Binding a helix and loop of LeuO with a nanobody

How does a protein hold on to a surface that is partly oily and partly polar? Our site, on the bacterial transcriptional regulator LeuO, poses that problem. Its helices mix hydrocarbon side chains with amides and a carboxylate, and a neighbouring loop offers both an aromatic ring and bare backbone. A binder has to cover the greasy parts while compensating any polar group that it takes away from water.

Here is the target sequence: MAKLYELKKFDLNLLVVFECIYQHLSISQAARTLFITPSAVSQSLQRLRNQLNDPLFIRSGKGMSPTTLAVNLHRHLEKKPQPAGADD

And here is the starting binder, a nanobody of 120 residues: DVQLVESGGGLVQPGGSLRLSCAASGFTGSILSMGWFRQAPGKEREFIGSIEVSDGETFYAVSEKGRFTISRDNSKNTLYLQMNSLRPEDTAVYYCAALRVRGWKFRTYWGQGTLVTVSS

The predicted pose of the binder on its target:
């Protein structure tokens, strides 16, 4: 039970990191926004990549571009926002 | 909304220590993390480290090399930055920040900053 709860909490945090990367198209800017390190952002992205078997973001010149799966995931999150943390 | 007020800055000699405080007031619901940033003249604002409100997990920028420690007093809603072994290159305005995340929207609240000068 504790292990399942930790995995579920971790998956939610991965989607927060994903959405932040999507909004900035930058690992470093996402890290600044989330108050964590670029390494932590990259680790979270890699875990999500493994779960979805998709790179989600690929290099495009000096920056990043989302893959088709990433675009679809972003649209899904916008349609069904995560419940606000205990706020009414 | 959320108001952040830093204190504890000042002039200190190289090798010295300072402890910065950041008092948070107002509506603090949905604050995910609080952290410290700094900005030296002519440079971009730099992340120092942060603490998650829910579990106290801390993150530190590699550049601080273990000289800085972040802690939080849950009962007083106060964030601290303990700085040891200070060097002239640590001279900067230090900012407290809070991150609110609601409905996939990210909002950062900033304090006014407190100046730290490391000089003989």
């Amino acid at each position: 039970m504790a292990k399942l709860y930790e995995l579920k909490k971790f998956d939610l945090n991965l989607l927060v990191v994903f959405e932040c990367i999507y909004q900035h198209l930058s690992i470093s800017q996402a890290a600044r926004t989330l108050f964590i390190t670029p390494s932590a952002v990259s680790q979270s992205l890699q875990r999500l990549r493994n779960q979805l078997n998709d790179p989600l973001f690929i290099r495009s010149g000096k920056g990043m571009s989302p893959t088709t799966l990433a675009v679809n995931l972003h649209r899904h999150l916008e349609k069904k926002p995560q419940p606000a943390g205990a706020d009414d | 909304d959320v108001q952040l007020v830093e204190s504890g800055g000042g002039l200190v000699q190289p090798g010295g220590s300072l402890r910065l405080s950041c008092a948070a007031s107002g509506f603090t619901g949905s604050i995910l993390s609080m952290g410290w940033f700094r900005q030296a003249p002519g440079k971009e604002r730099e992340f120092i480290g942060s603490i998650e409100v829910s579990d106290g997990e801390t993150f530190y920028a590699v550049s601080e090399k273990g000289r800085f420690t972040i802690s939080r007093d849950n009962s007083k809603n106060t964030l601290y930055l303990q700085m040891n072994s200070l060097r002239p290159e640590d001279t900067a305005v230090y900012y407290c920040a809070a991150l609110r995340v609601r409905g996939w929207k990210f909002r950062t609240y900033w304090g006014q900053g407190t100046l730290v000068t490391v000089s003989s």

Every structure here is computed, as is every verdict on whether binding rises, falls or holds, and none is measured. Residues are numbered sequentially along each chain, without an antibody numbering scheme.

In the starting model, the binder's Phe37, Phe47, Ser50, Ala97, Leu99 and Thr108 gather around target Phe35. Trp104 and Phe106, in the binder's third complementarity-determining loop, CDR3, lie against the target's helices. We compare each design with the best so far, which I call the incumbent, and the starting binder holds that place first.

Carrying p.Phe106Pro, the binder is probably weaker than the incumbent. The original ring lies across target Val16, Glu19, Cys20, Gln23, Thr33 and Leu34, while the variant cannot be placed reliably. Proline offers less surface and restricts the backbone, and either could matter.

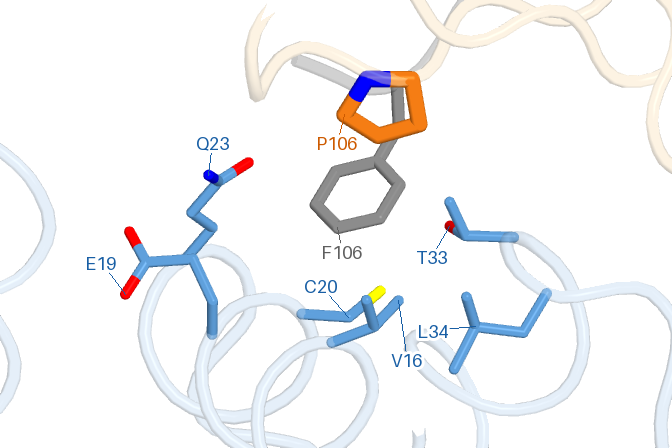
Binder p.Phe106Pro is laid onto the earlier pose near target Val16, Glu19, Cys20, Gln23, Thr33 and Leu34, with the old side chain gray, the new one orange and target residues blue. The close-ups each come from a single predicted structure, whose polar contacts are dashed; the text counts only contacts that most of the models share.

The next design, p.Ala97Ile, is a large predicted regression. This alanine, at the base of CDR3, touches target Phe35 with just a methyl group. Isoleucine leaves the binding arrangement uncertain, and I infer that there is too little room for it beside the ring.

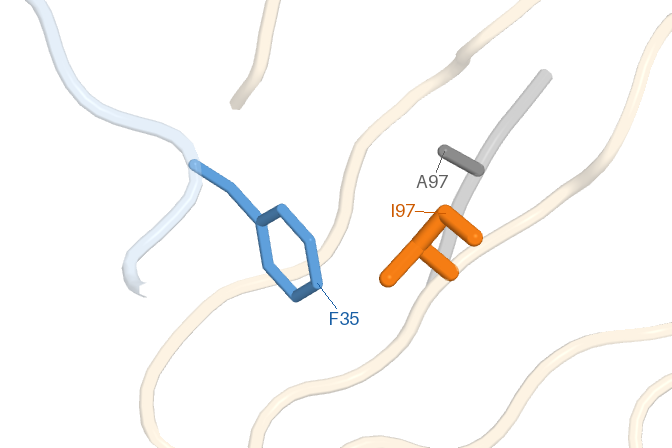
Binder p.Ala97Ile is shown beside target Phe35.

Where p.Ser50Ile is made, in CDR2, modelled affinity falls sharply. The serine both touches target Phe35 and hydrogen-bonds to its backbone. Isoleucine adds bulk and removes the hydroxyl, which may be why no trustworthy complex emerges.

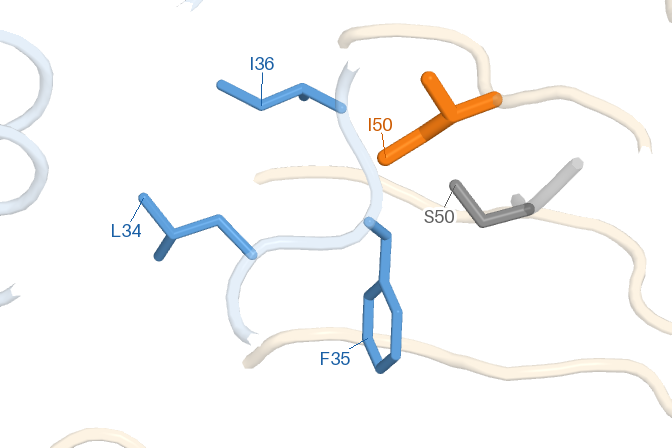
Binder p.Ser50Ile appears with target Leu34, Phe35 and Ile36.

The model says p.Phe106Gly greatly weakens the interface, and it settles on no clear pose. Glycine has nothing to replace the ring's reach from target Val16 to Leu34, and it probably loosens CDR3 as well.

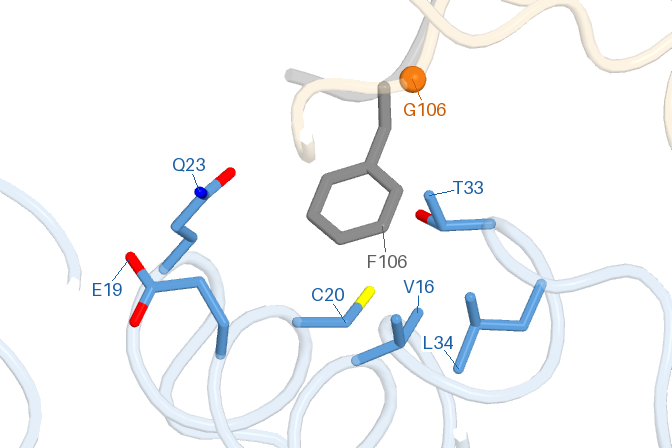
Binder p.Phe106Gly is overlaid on the earlier pose, near target Val16, Cys20 and Leu34.

For p.Phe106Met, predicted affinity is lower than the incumbent's. The variant's placement is doubtful, so we cannot tell which of the ring's contacts survive. Methionine is large and hydrophobic but flexible, which suggests that this patch rewards a flat, rigid shape as well as grease.

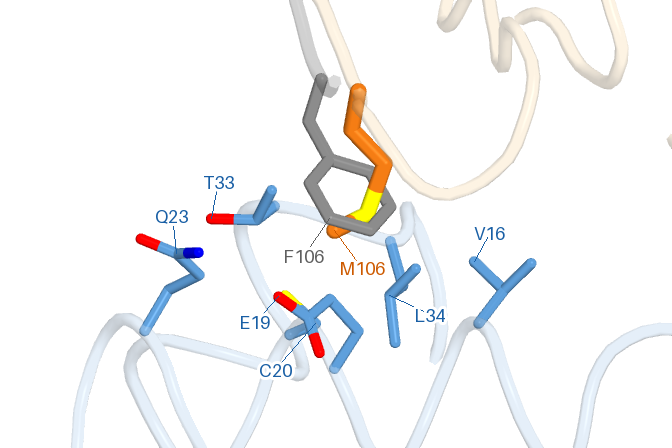
Binder p.Phe106Met faces target Val16, Glu19, Cys20, Gln23, Thr33 and Leu34.

Against the target, the p.Leu32Tyr variant is expected to perform better than the incumbent. This CDR1 leucine has no lasting contact with the target, whereas tyrosine rests on target Val16 and hydrogen-bonds to target Asn13. A ring tipped with a hydroxyl seems well suited to a spot where hydrocarbon adjoins an amide. This design becomes the incumbent.

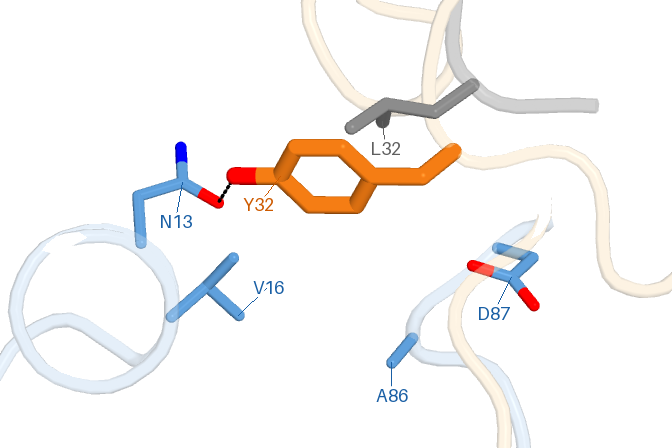
Binder p.Leu32Tyr is shown with target Asn13, Val16, Ala86 and Asp87.

With p.Ser50Thr, the binder is probably far weaker, and its position on the target is unresolved. Threonine retains a hydroxyl that could in principle bond to the backbone of target Phe35, so that group alone is evidently not enough. Its extra methyl may crowd the site or turn the hydroxyl away.

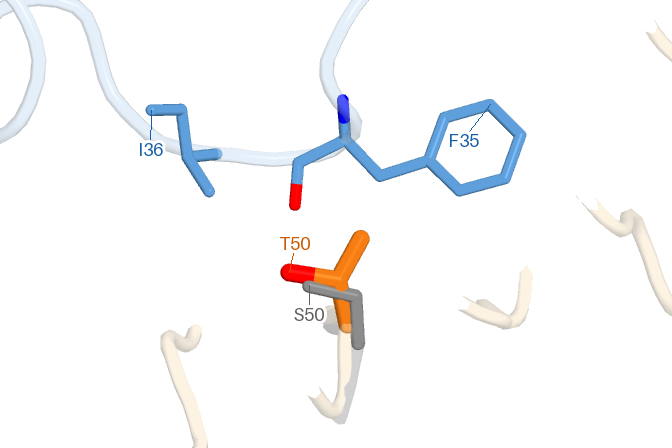
Binder p.Ser50Thr is laid onto the earlier pose beside target Phe35 and Ile36.

The mutation p.Gly29Lys, in CDR1, is a major computed step back. Glycine only grazes target Asp87 and Asp88, and lysine finds no stable partner despite their opposite charge. The pose shifts. Binder Tyr32 leaves target Asn13 and Val16 for Leu12 and the backbone of Asp11, binder Glu52 loses its hydrogen bond to target Asn13, and binder Phe59 meets target Lys9. A change at the rim can thus rearrange contacts elsewhere.

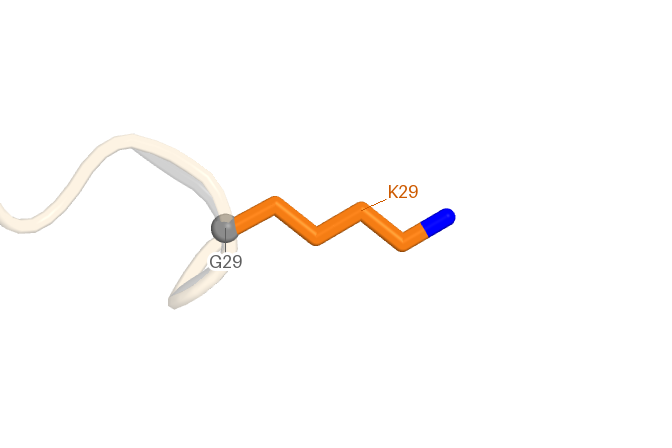
Binder p.Gly29Lys is shown with the old binder laid onto the new pose and no target residue near enough to draw.

Where p.Met34Glu is made, also in CDR1, predicted affinity is roughly preserved. Both side chains merely brush target Phe35, which may explain the tolerance. Binder Leu99 gains a contact with target Thr33, to no evident benefit, and the incumbent stays.

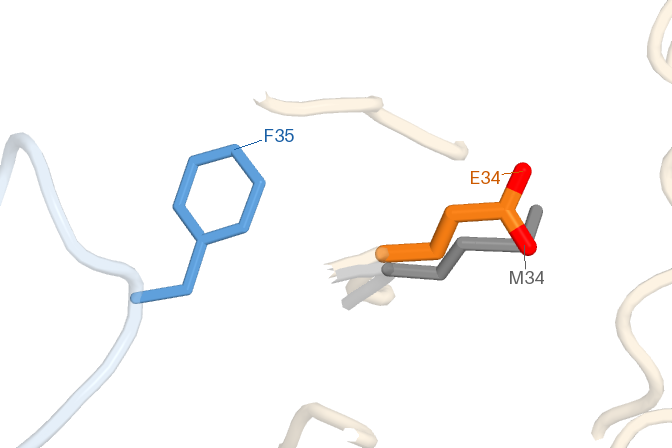
Binder p.Met34Glu appears near target Phe35.

By the model's account, p.Ser50Val severely weakens the interface, leaving no dependable pose. Valine's side chain cannot hydrogen-bond to the backbone of target Phe35. Like isoleucine and threonine, it also branches at the first side-chain carbon, so crowding is an explanation that fits all three.

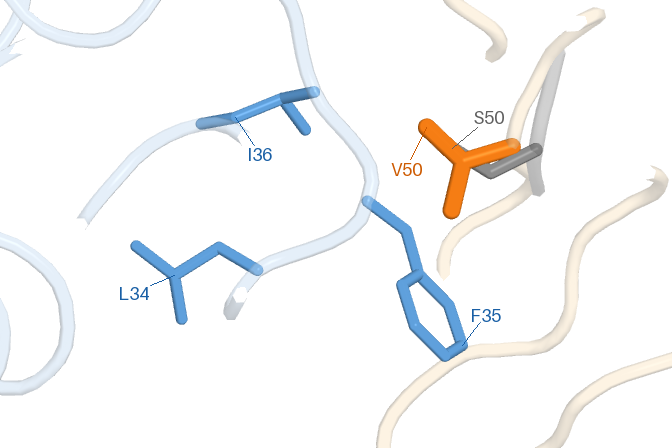
Binder p.Ser50Val is overlaid on the earlier pose with target Leu34, Phe35 and Ile36.

For p.Trp104Leu, computed affinity is much lower. In the incumbent, this tryptophan lies against target Leu15, Val16, Glu19, Leu77 and Gln82. It hydrogen-bonds to the backbone of target Leu77 and Lys80, while its own backbone bonds to target Gln23. Leucine retains only the packing against Glu19 and Leu77, presumably because it has neither the indole's breadth nor its NH donor.

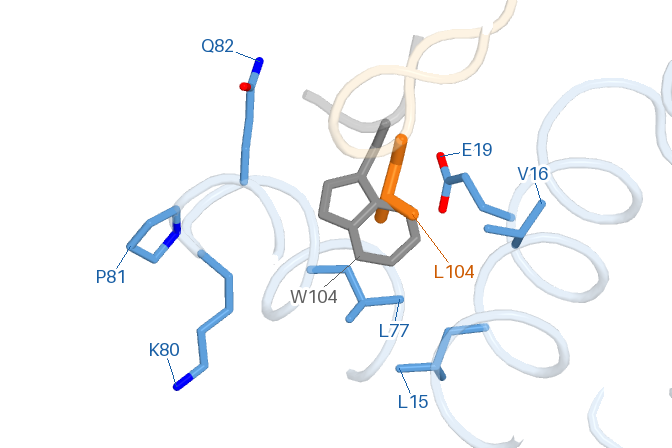
Binder p.Trp104Leu sits among target Leu15, Val16, Glu19, Leu77, Lys80, Pro81 and Gln82.

The p.Leu99Asn variant is predicted to perform worse than the incumbent. Asparagine keeps this CDR3 position's contacts with target Leu34 and Phe35 and adds a hydrogen bond to the Leu34 backbone. Binder Ser33 bonds to that backbone too, and binder Arg102 pairs with target Asp88. Binder Tyr32 gains contact with target Leu34 but loses its bond to Asn13. That loss, or the cost of burying an amide, may outweigh the additions.

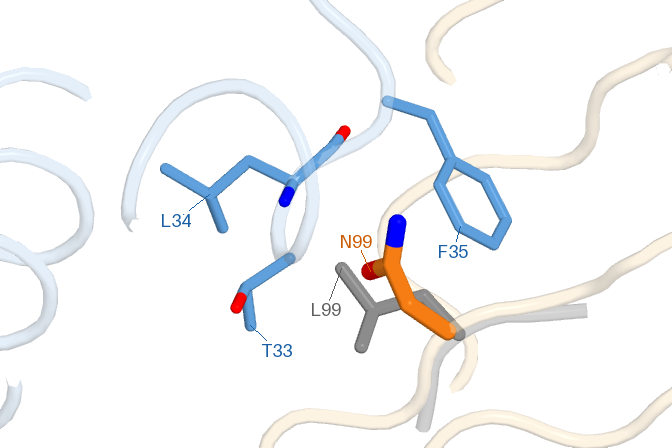
Binder p.Leu99Asn is shown against target Thr33, Leu34 and Phe35.

Carrying p.Gly29Ser, the nanobody is expected to bind more weakly. Glycine's faint touch on target Asp87 and Asp88 gives way to no persistent contact, which explains little. Since lysine also fares poorly here, CDR1 may need a backbone shape that glycine adopts most easily.

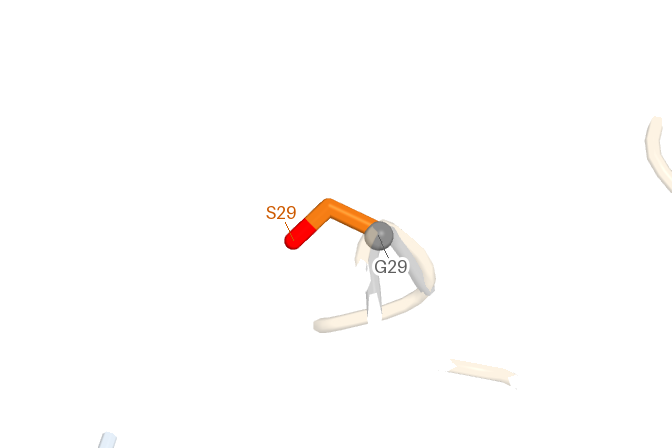
Binder p.Gly29Ser appears with the old binder laid onto the new pose and no target residue within drawing range.

Next, p.Arg100Asp in CDR3 is a predicted improvement. Neither residue engages the target steadily, and binder Trp104 even loses its contact with target Gln82, so the contacts do not account for the gain. Reversing the charge might suit a target with more basic than acidic residues, but that is conjecture. The new incumbent carries p.Leu32Tyr+p.Arg100Asp.

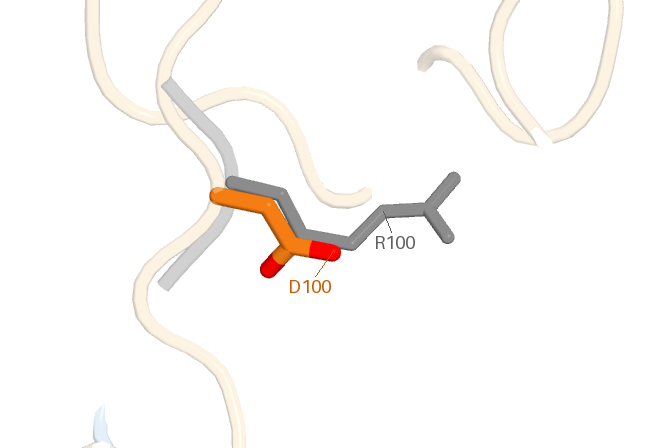
Binder p.Arg100Asp is shown with no target residue close enough to draw.

Where p.Arg107Pro is made, modelled affinity drops steeply. The arginine has no regular partner on the target, yet the variant cannot be positioned with confidence. Proline removes a backbone NH and limits rotation, so it may distort the stretch of CDR3 that presents binder Trp104 and Phe106.

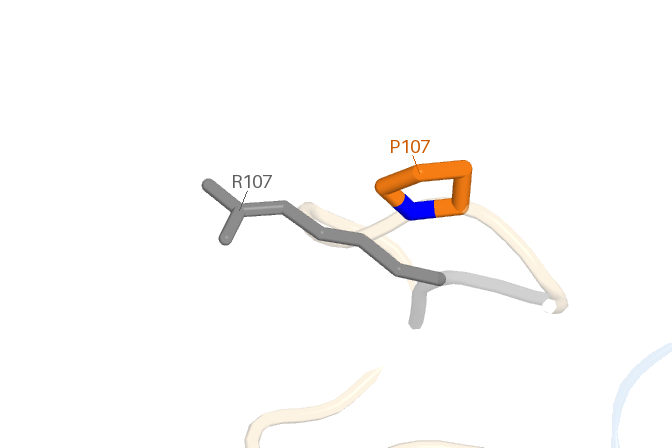
Binder p.Arg107Pro is laid onto the earlier pose, with no target residue in drawing range.

The model says p.Arg102Phe weakens the interface. Both residues at this CDR3 position touch target Gln82, so contacts offer no explanation. Perhaps a partly solvated position suits a charged side chain better than an oily ring.

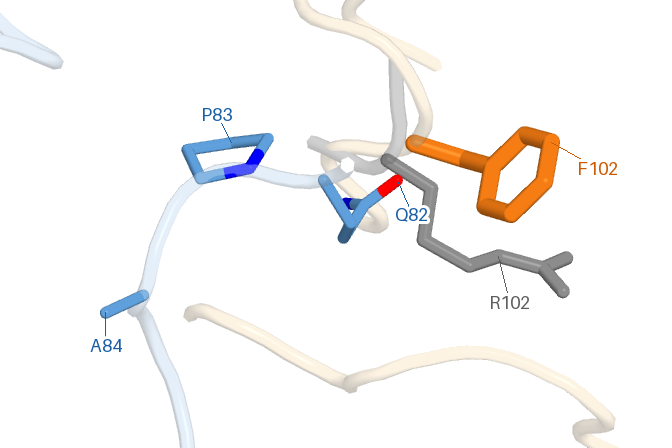
Binder p.Arg102Phe lies beside target Gln82, Pro83 and Ala84.

For p.Ser33Asn, in CDR1, expected affinity is lower. Serine scarcely reaches target Leu34 and Phe35, while asparagine hydrogen-bonds to the backbone of the first and presses against the second. Binder Tyr32 also gains contact with target Leu34. Apparently these additions do not repay some cost, possibly that of stripping water from the amide.

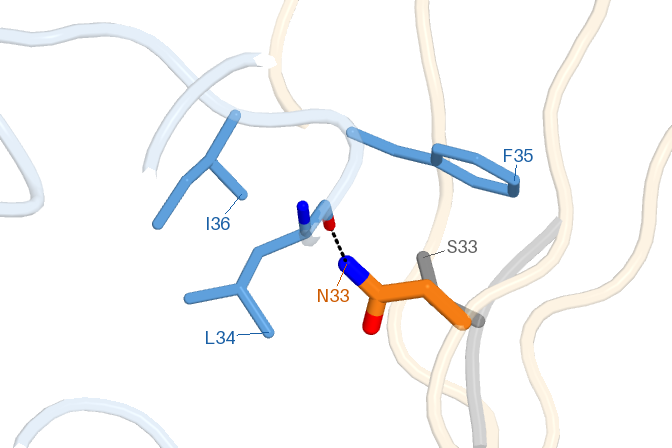
Binder p.Ser33Asn appears with target Leu34, Phe35 and Ile36.

Against the target, p.Glu52Asn is computed to outperform the incumbent. Both side chains at this CDR2 position hydrogen-bond to target Asn13, so no new contact explains the result. A neutral amide may make that bond at a smaller desolvation cost than a carboxylate. This mutation is carried forward.

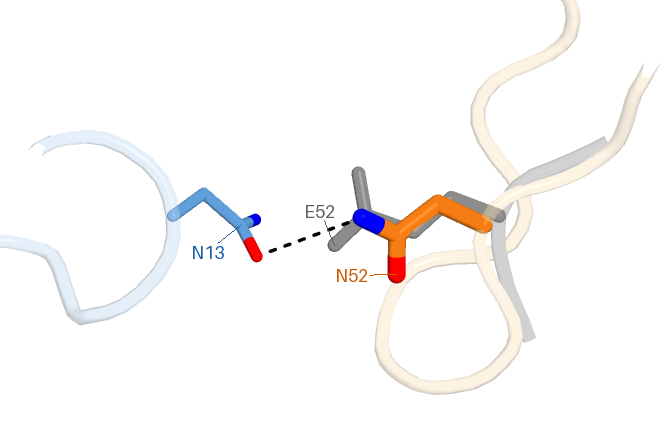
Binder p.Glu52Asn is shown beside target Asn13.

Carrying p.Phe106Pro on this updated background, the binder is probably weaker than the incumbent. Here phenylalanine covers target Glu19, Cys20, Gln23, Thr33 and Leu34, and proline reaches only Thr33. That supports the idea that lost coverage of the helices is part of the penalty.

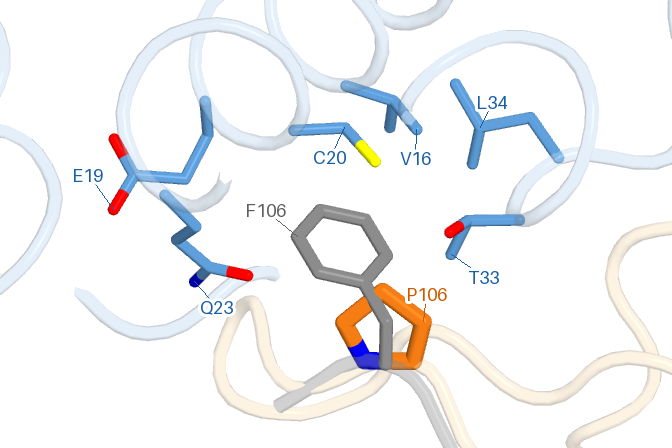
Binder p.Phe106Pro faces target Val16, Glu19, Cys20, Gln23, Thr33 and Leu34.

The best design overall is p.Leu32Tyr+p.Glu52Asn+p.Arg100Asp. It is predicted to bind far better than the start, and its interface is modelled with confidence.

Its sequence is: DVQLVESGGGLVQPGGSLRLSCAASGFTGSIYSMGWFRQAPGKEREFIGSINVSDGETFYAVSEKGRFTISRDNSKNTLYLQMNSLRPEDTAVYYCAALDVRGWKFRTYWGQGTLVTVSS

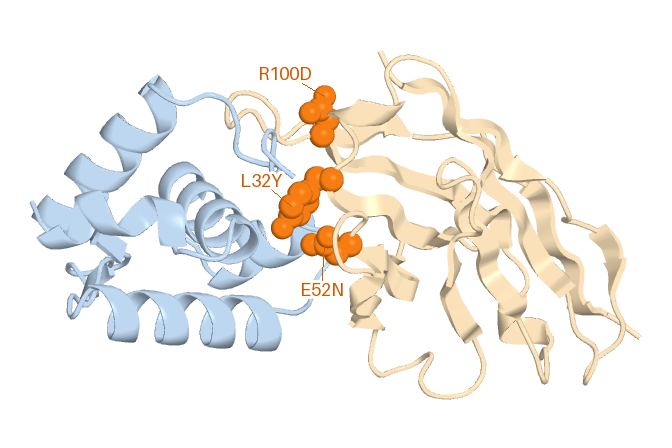
The whole final complex shows the target in pale blue and the binder in pale orange, with the side chains that differ from the start as orange spheres.

So what does this target want from a binder? The predictions favor a snug pocket for target Phe35, walled by the binder's framework aromatics Phe37 and Phe47, hydrophobic Leu99 and Thr108. Within it they favor a small alanine at binder position 97 and an unbranched serine at 50 that bonds to the target backbone. Next door, binder Phe59 covers target Ile36 and Ala40, though it, Phe37, Phe47 and Thr108 are never varied here.

On the helices, the predictions favor broad aromatic side chains, the binder's Trp104 and Phe106. Around target Asn13 they favor neutral hydrogen-bonding partners at binder positions 32 and 52, tyrosine and asparagine, alongside the unchanged Asp55. They also prefer aspartate to arginine at binder position 100, for reasons the contacts leave open.

In the binder, they argue against branched bulk at positions 50 and 97, nonaromatic replacements at 104 and 106, proline at 107, phenylalanine at 102 and giving up glycine at 29. They also disfavor asparagine at 33 or 99, where an added hydrogen bond to the target comes with weaker predicted binding.